The target is a 4'-phosphopantetheinyl transferase superfamily protein from Blattabacterium. Its binding site spans helices, strands and loops, where lysines and arginines lie alongside hydrophobic side chains and a few acidic ones.

Target sequence: MDFYPYKFYNLHTKIIVFRWVRWEHFLENMFLEKRILSDKEKMFFLSLSEKRKREFLGIRYALRYIGMKMNIFYNEKRKPFLFSEGKYISLSHSFEKIAIAISSYHIGIDIEKLRHKIVKIKKKFLREDESIFINPNYEEDYLHIIWGIKESLYKLEGGIFYSFLDHYKVSPFCLKKDSCISCWIIKKTYSKKYSAFYRKIEEHYLVYIIDK

Starting minibinder, 74 residues: MSLKEEAKEVFEKYIDSPSSEMTQEEFQKKVLKIFKKHGKLPKDFDVNSDADIQQGKHYAYFTLLDVIDDGEDE

Modelled complex:
Amino acid sequence: MDFYPYKFYNLHTKIIVFRWVRWEHFLENMFLEKRILSDKEKMFFLSLSEKRKREFLGIRYALRYIGMKMNIFYNEKRKPFLFSEGKYISLSHSFEKIAIAISSYHIGIDIEKLRHKIVKIKKKFLREDESIFINPNYEEDYLHIIWGIKESLYKLEGGIFYSFLDHYKVSPFCLKKDSCISCWIIKKTYSKKYSAFYRKIEEHYLVYIIDK
Amino acid sequence: MSLKEEAKEVFEKYIDSPSSEMTQEEFQKKVLKIFKKHGKLPKDFDVNSDADIQQGKHYAYFTLLDVIDDGEDE
């Protein structure tokens, strides 16, 4: 069983990233045999594809690993939320990694594997005033961080503003020097500033934004 | 049309279009429908679900490009 959990905890926020590989059948048997799932959850789980079963168990295993026996509920738009705890949840997965964030504040999180192919789509999310601060020797790193920021802002706002070019802006930052990046949601009549944090975890970038 | 042909067509239309012609959301939905048509999505994937749309960005931006570059074998 390969668990390489990444943890970031403070007073208000818990973030865990783990590598979910192998032992899916072991976890499935444990959850079903131990009656950890309700009858409704069990019926739903058994109807899932193998990929979705792994995601379902991986998320619930991660919650139990951090000591949280919480029921994840989905609203009418199928966004996850936690009932009755005054906490917000954000989820993301990319290849073998799953990221879970729980916070007293509104939170958006994104995890993405570093891939050269992001360059082919950069003109759909990278603004001209953002391209000017990118160090060409680290272009893919910058692009993934900027993508992760805009995905996290999108999640933070509840999926309302779809244009990454028009509604989301990342302030200049220096890779390897800045660990906190200013970013913005922009509307015609106002804008709001946020602080984004990022981590490189193996071949993935984790980005999260907390709306304090 | 083949998956590769449809993927290339929708990507080329999207990548050069202004946002007013095709939004990111519209593009993601189109890509997911193409993948569903060709049996490349999990059977329980719901293209109209916000939760599944959030999980679908890998299909729309990374898997789509894999299909365009590598995927046509027959």
């Amino acid at each position: 069983m390969d668990f390489y959990p990444y943890k970031f905890y403070n007073l208000h926020t818990k973030i865990i990233v783990f590598r979910w590989v192998r032992w899916e059948h072991f976890l499935e048997n444990m959850f079903l045999e131990k009656r950890i799932l309700s009858d409704k959850e069990k019926m739903f789980f058994l109807s899932l594809s193998e990929k979705r079963k792994r995601e379902f168990l991986g998320i619930r295993y991660a919650l139990r690993y951090i000591g949280m026996k919480m029921n994840i509920f989905y609203n009418e738009k199928r966004k996850p939320f936690l009932f009755s705890e005054g906490k917000y949840i954000s989820l993301s997965h990319s290849f073998e990694k799953i990221a879970i964030a729980i916070s007293s504040y509104h939170i958006g999180i994104d995890i993405e594997k570093l891939r050269h192919k992001i360059v082919k789509i950069k003109k759909k999310f990278l603004r001209e005033d953002e391209s000017i601060f990118i160090n060409p020797n680290y272009e893919e790193d910058y692009l993934h961080i900027i993508w992760g920021i805009k995905e996290s802002l999108y999640k933070l706002e509840g999926g309302i503003f779809y244009s990454f070019l028009d509604h989301y802006k990342v302030s200049p930052f220096c890779l390897k020097k800045d660990s906190c990046i200013s970013c913005w949601i922009i509307k015609k009549t106002y804008s709001k500033k946020y602080s984004a944090f990022y981590r490189k975890i193996e071949e993935h970038y984790l980005v999260y934004i907390i709306d304090k | 049309m083949s998956l590769k042909e449809e993927a290339k067509e929708v990507f080329e239309k999207y990548i050069d279009s202004p946002s007013s012609e095709m939004t990111q959301e519209e593009f993601q939905k189109k890509v997911l429908k193409i993948f569903k048509k060709h049996g490349k999505l999990p059977k329980d994937f719901d293209v109209n679900s916000d939760a599944d749309i959030q999980q679908g960005k890998h299909y729309a931006y990374f898997t789509l490009l894999d299909v365009i570059d590598d995927g046509e074998d027959e």

Every structure here is a computed model, and every outcome is a prediction from those models rather than a measurement.

At the start, the binder's helix 1 rests against target I121, K123 and K124, and the loop before helix 3 reaches target R52, K77 and R78. Helix 3 sets aromatic rings against target I118, I121 and W147, and acidic groups against R115, K117 and K120. Each variant adds mutations to the incumbent, the best binder so far.

## Variant 1

What follows from F11Y in helix 1, S49A in the loop and Q55F in helix 3? The modelled interface deteriorates sharply. In the incumbent, binder F11 lies against target I121, binder S49 meets target R78, and binder Q55 grazes target R52, E55 and H93. The variant has no reliable placement, so its contacts cannot show which mutation is responsible.

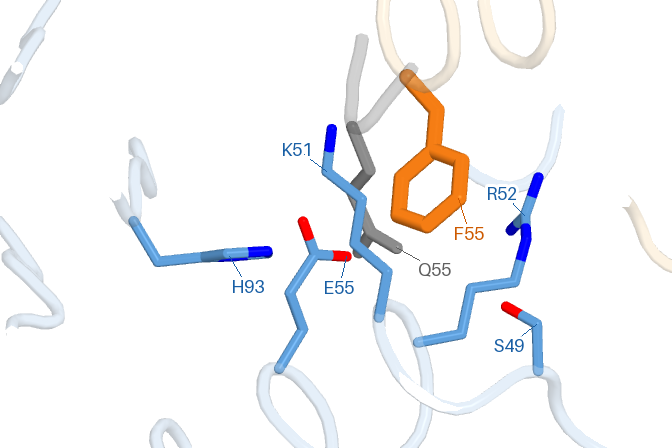
Q55F near target R52, E55 and H93, with the old side chain gray, the new one orange and target residues blue. In every panel, a dashed line is a polar contact in that particular model; the text goes by what most predictions agree on, which may be fewer bonds.

## Variant 2

How do the loop mutations S49D and A51S fare with K57V in helix 3? The modelled interface improves, and all three pass into a new incumbent. Binder K57 only brushed target W147 and E151, whereas valine nestles against W147, Y154 and F164. A nonpolar side chain plausibly suits these rings better than a charged one, though its effect is not isolated.

As the binder shifts, its D49 meets target K79 instead of R78, and its S51 hydrogen-bonds to target R52 and K79, replacing alanine's contacts with K77 and R78. Binder I53 also gains target Y154.

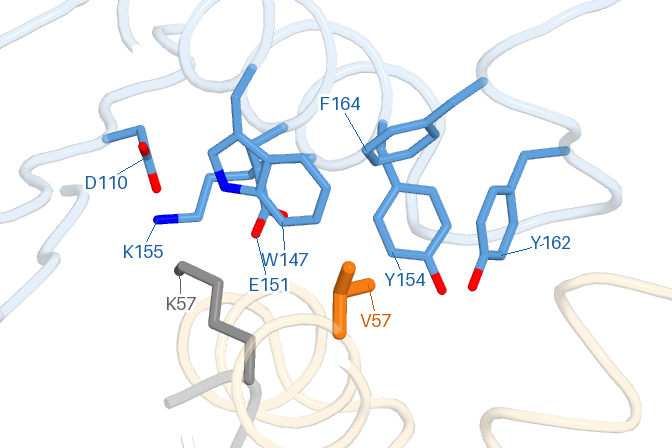
K57V among target W147, E151, Y154 and F164.

## Variant 3

What happens with Y14D in helix 1 and H58Y and F62H in helix 3? The calculation strongly disfavors them and finds no dependable pose. Binder Y14 had contacted target K124, binder H58 had hydrogen-bonded to target E112, and binder F62 had touched target E112, I118, I121 and W147. Polar histidine may be a poor partner for that largely greasy patch.

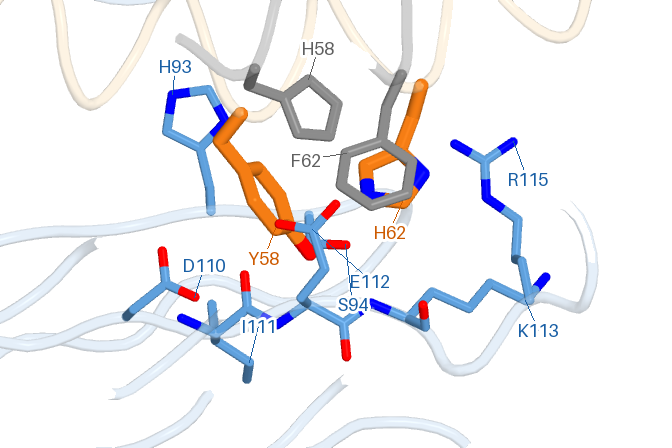
F62H and H58Y near target H93, E112 and R115, overlaid on the incumbent's pose.

## Variant 4

Does Q28M in helix 2 help alongside D52T and I53F in helix 3? No, the modelled interface deteriorates greatly. Methionine gives up a hydrogen bond to target Y162, and neutral threonine cannot keep aspartate's salt bridges to target K51 and R52. Binder F53 meets target Y162 instead of Y154, which apparently does not compensate.

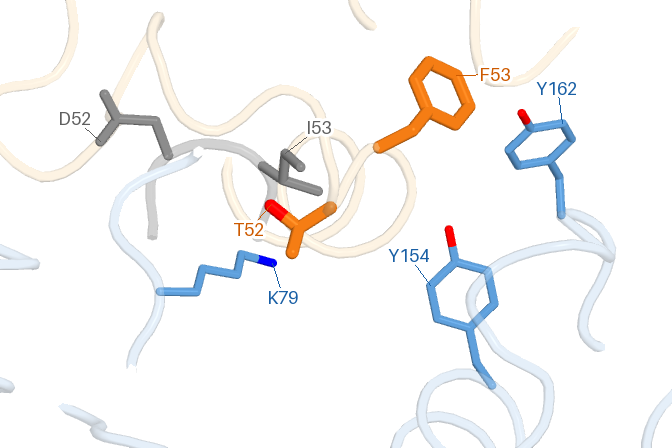
I53F and D52T near target K79, Y154 and Y162, with the old binder overlaid on the new pose.

## Variant 5

What do D49S and D50K in the loop do together with V57K in helix 3? They are heavily disfavored by the calculation, and the binder's position becomes uncertain. Binder D49 had touched target K79, while binder D50 had no stable partner. Putting lysine back beside target W147, Y154 and F164 may be costly, as may making the loop more positive near a basic surface.

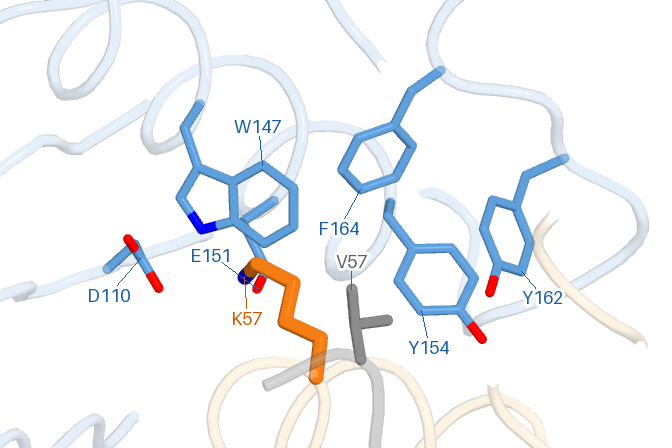
V57K beside target W147, Y154 and F164, overlaid on the incumbent's pose.

## Variant 6

How does the loop take K43R, D46P and D50N? The modelled interface deteriorates markedly. Arginine finds target E50, proline drops a faint contact with target K77, and binder position 50 stays unengaged. The binder shifts, gaining some contacts but parting its I15 from target K123 and its Q24 from target F164. The local contacts explain little; an altered loop shape is one possibility.

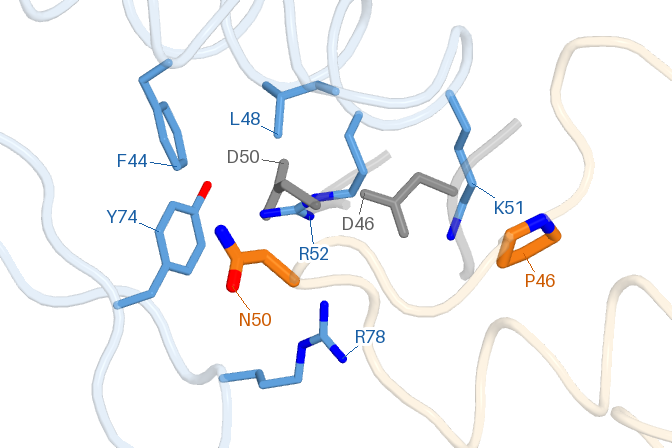
D50N and D46P with target K51, R52 and R78, the old binder superposed on the new pose.

## Variant 7

What comes of I15E in helix 1 with I53W and Q54H in helix 3? The variant is strongly disfavored by the calculation and cannot be placed with confidence. Previously, isoleucines 15 and 53 of the binder lay against target K123 and Y154, respectively, and its Q54 hydrogen-bonded to target K155. Two adjacent rings may be hard to accommodate.

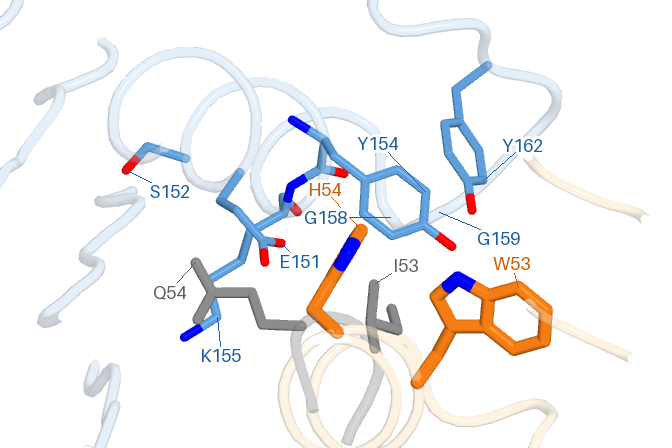
Q54H and I53W near target E151, Y154 and K155, overlaid on the incumbent's pose.

## Variant 8

How does helix 3 respond to Q54A, T63G and D69E? The modelled interface improves greatly, and this variant becomes the incumbent. Alanine surrenders glutamine's hydrogen bond to target K155 and sits against E151. Binder position 63 has no lasting contact before or after, and binder E69 preserves the salt bridges to target K117 and K120.

Elsewhere, binder E25 and Q28 settle against target Y162, and binder D44 regains a salt bridge to target R52. The small alanine may let the helix seat better, but the three mutations share the credit.

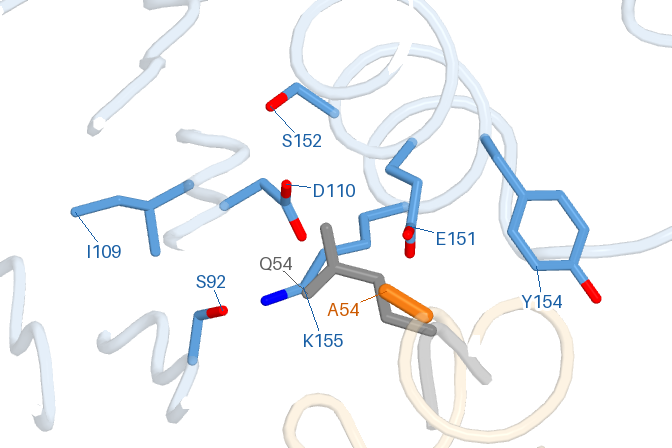
Q54A beside target E151, Y154 and K155.

## Variant 9

What is the effect of Q24L in helix 2, S51D in the loop and Y61M in helix 3? The modelled interface deteriorates severely. Binder S51 had hydrogen-bonded to target K51, R52 and E55, and aspartate trades that network for a salt bridge to K79, probably a poor exchange. Leucine still touches target F164 but loses the hydrogen bond to its backbone. Methionine retains target I121 and W147.

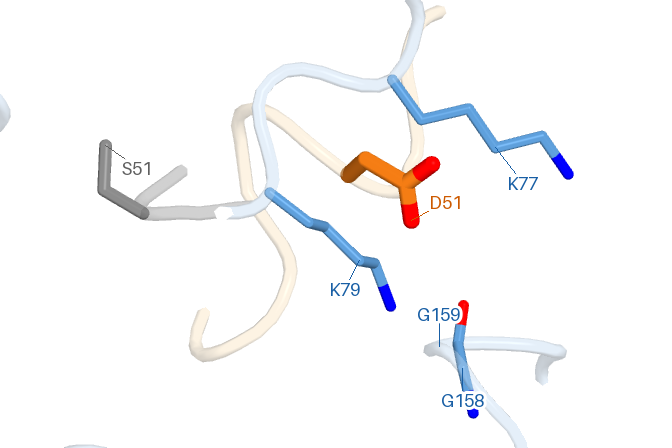
S51D near target K77 and K79, with the old binder overlaid on the new pose.

## Variant 10

Is there room for E25Y in helix 2, S51W in the loop and I53Y in helix 3? The calculation disfavors the combination. Tryptophan keeps a hydrogen bond to target E55 and spreads over K79, P80 and L91, but loses serine's bonds to K51 and R52. Binder position 25 moves from target Y162 to I160, and position 53 loses target K155. Added bulk seems not to repay the lost bonds.

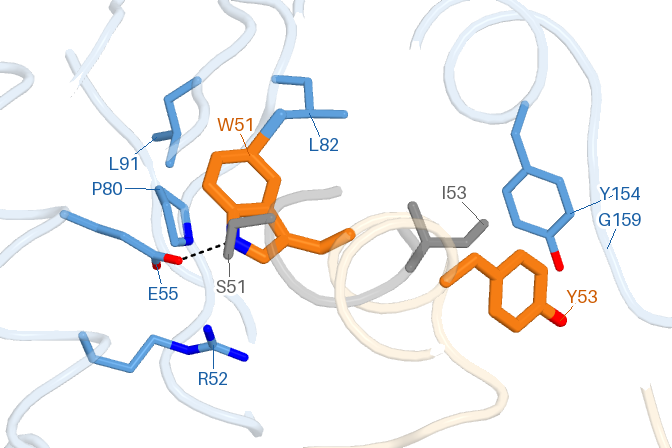
S51W and I53Y with target E55, P80, L91 and Y154, the old binder superposed on the new pose.

## Variant 11

What about the loop mutations S17T and D50P, plus I53L in helix 3? The modelled interface deteriorates steeply. In this incumbent, binder D50 hydrogen-bonds to target S90 and the L91 backbone and forms a salt bridge with K155. Proline, lacking both carboxylate and backbone NH, keeps none of this. The binder shifts, and its L53 meets target F161 instead of the surface around Y154. Threonine preserves the backbone bond to target K124.

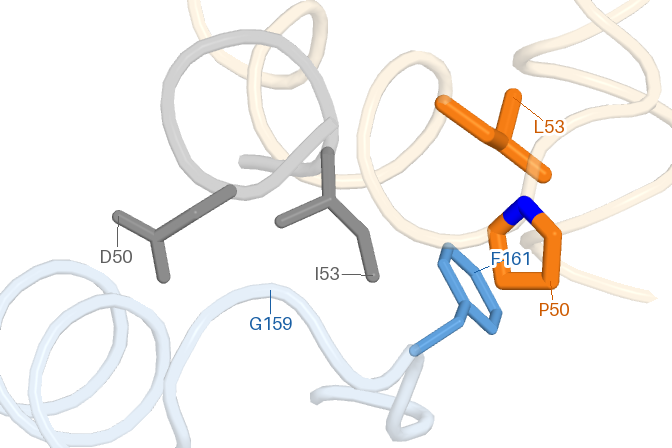
D50P and I53L near target G159 and F161, with the old binder overlaid on the new pose.

## Variant 12

How do Q28I in helix 2 and V57M and Y61M in helix 3 perform? They are strongly disfavored by the calculation. Isoleucine cannot make glutamine's hydrogen bonds to target Y154 and Y162. Binder M57 keeps target Y154 and F164 but loses W147 and Y162, while binder M61 still reaches target I121 and W147. Hydrophobic character alone appears insufficient here.

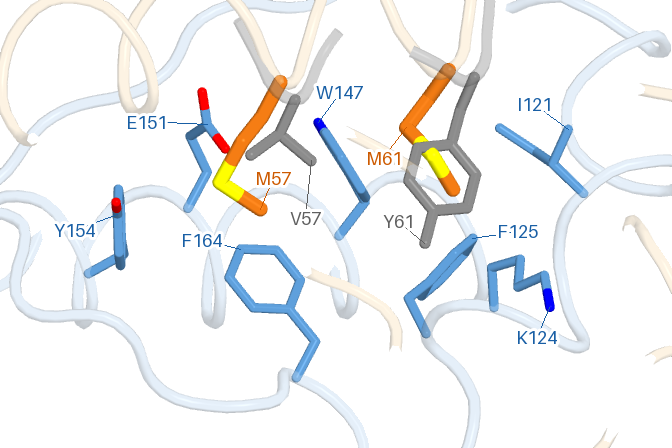
V57M and Y61M among target I121, W147, Y154 and F164.

## Variant 13

Where do P42Q in the loop and A54H and E69D in helix 3 lead? The modelled interface deteriorates substantially, despite new contacts. Glutamine reaches target S49, and histidine hydrogen-bonds to target D110 and E151. However, the shorter aspartate loses the salt bridge to target K117, and binder Q28 leaves target Y162. Bulk at binder position 54 may disturb the wider fit.

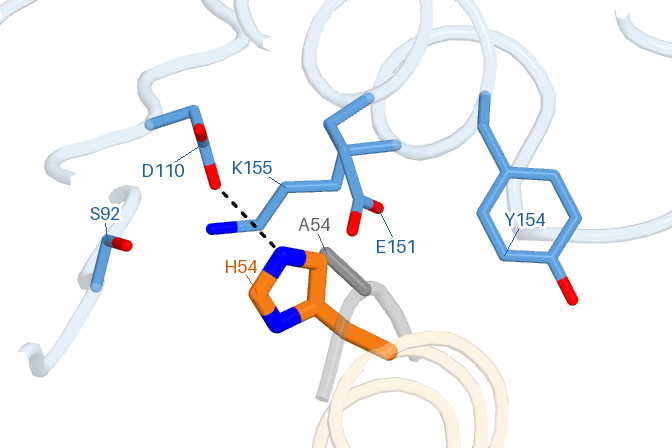
A54H beside target D110, E151 and K155.

## Variant 14

What results from Q28N in helix 2 with D50P and S51A in the loop? The calculation disfavors them by a wide margin. The shorter asparagine no longer reaches target Y154 or Y162, proline abandons target S90, L91 and K155, and alanine has no hydroxyl for target K51, R52 or E55. Losing these polar anchors together is the likely cause.

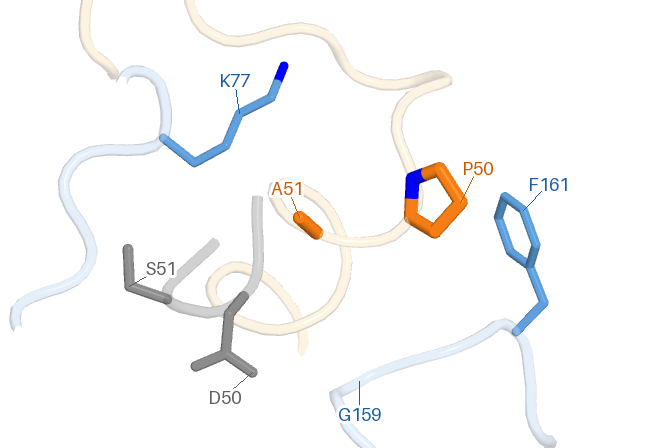
D50P and S51A with target K77, G159 and F161, the old binder superposed on the new pose.

## Variant 15

Do D50Q in the loop and H58N and D66E in helix 3 make a difference? Yes, the modelled interface deteriorates greatly. Neutral glutamine leaves target S90, L91 and K155 and merely skims G158 to I160, suggesting that aspartate's charge or length matters. Asparagine maintains the hydrogen bond to target E112, while glutamate pairs with target R115 but no longer K117.

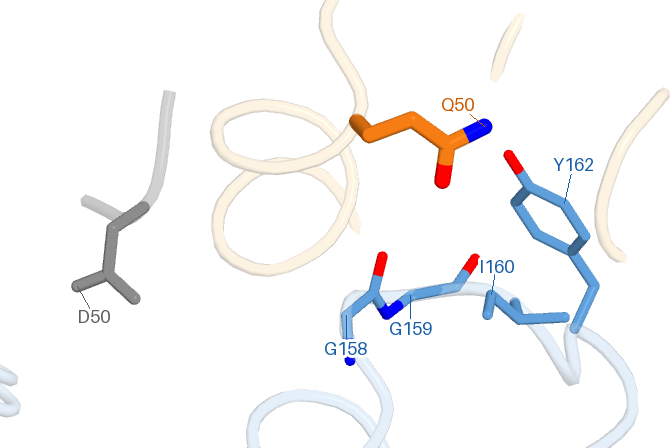
D50Q near target G158, G159 and I160, with the old binder overlaid on the new pose.

## Variant 16

What if helix 3 carries F62V, D66A and E69R? The variant is heavily disfavored by the calculation and adopts a different pose. Of phenylalanine's broad footprint, valine retains only target W147, adding F164. The salt bridges to target R115, K117 and K120 vanish, although arginine finds target E112. That basic patch probably calls for acidic partners.

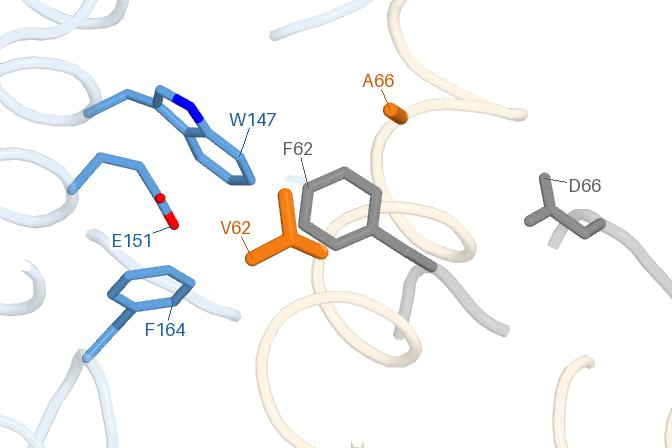
F62V and D66A with target W147, E151 and F164, the old binder superposed on the new pose.

## Variant 17

How does D44Q in the loop combine with F62E and D70R in helix 3? The modelled interface deteriorates drastically, leaving no trustworthy pose. Binder D44 and D70 had formed salt bridges with target R52 and K117, respectively. Both acids are removed, and a charge replaces the ring beside target I118, I121 and W147. Any of these could contribute.

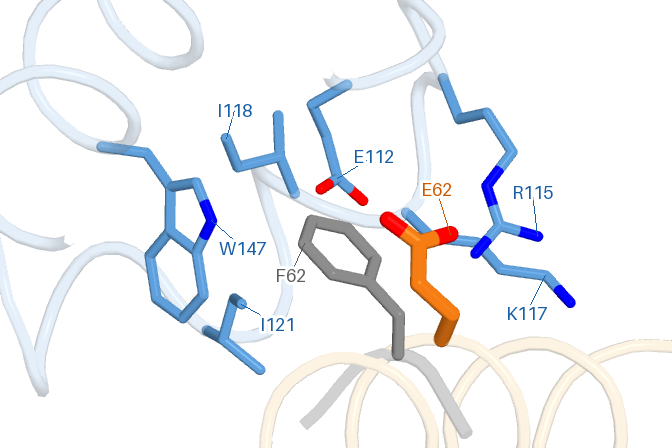
F62E near target E112, I118, I121 and W147, overlaid on the incumbent's pose.

## Variant 18

What does D50P in the loop bring with D52E and A54Q in helix 3? The calculation strongly disfavors it. Proline again loses target S90, L91 and K155. Glutamate, despite keeping the charge, loses the salt bridges to target K51 and R52, and glutamine exchanges contact with target E151 for a glancing touch on K155. The binder shifts, so some losses may be indirect.

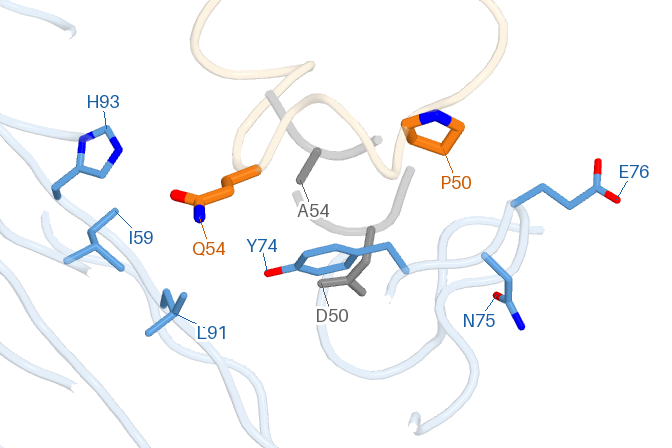
D50P and A54Q with target Y74, L91 and H93, the old binder superposed on the new pose.

## What the target wants

The best design overall is variant 8, which carries S49D, A51S, Q54A, K57V, T63G and D69E. The calculation strongly favors it over the start and predicts its interface with confidence.

Final sequence: MSLKEEAKEVFEKYIDSPSSEMTQEEFQKKVLKIFKKHGKLPKDFDVNDDSDIAQGVHYAYFGLLDVIEDGEDE

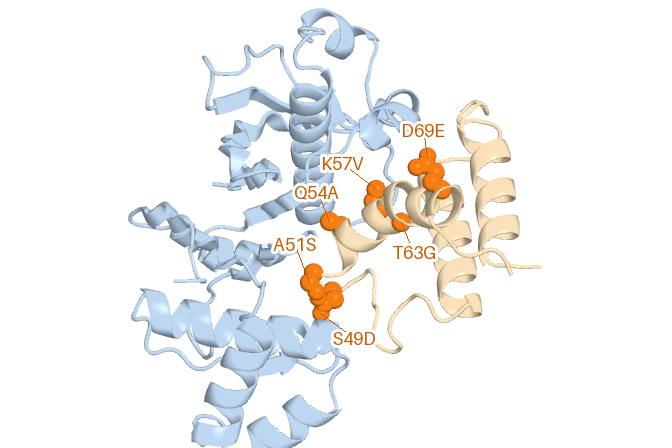
The final complex, with the target pale blue, the binder pale orange and side chains that differ from the start as orange spheres.

Because the mutations come in groups, preferences at single positions are inferences. Along the binder's helix 3, the predictions favor a closely fitted nonpolar face: I53 against target Y154, a small alanine at 54 beside target E151, a compact valine at 57 among the target's aromatic rings, and rings at 61 and 62 over target I121 and W147.

Around that face, they favor acids opposite the target's basic residues. Binder D44, D49 and D52 pair with target R52, binder D50 with target K155, and binder D66, E69 and D70 with the target patch of R115, K117 and K120. Hydrogen-bonding side chains complete the fit, with binder S51 at target K51, R52 and E55, binder H58 at target E112, and binder Q24 and Q28 around target Y154, Y162 and F164. Helix 1 keeps its original contacts with target I121, K123 and K124.

The predictions disfavor combinations that put charge at binder position 57 or 62, enlarge 53 or 54, replace D50 or S51, or strip away the acids and the glutamines that contact the target. Even a new hydrogen bond may count for little if the surrounding fit is lost.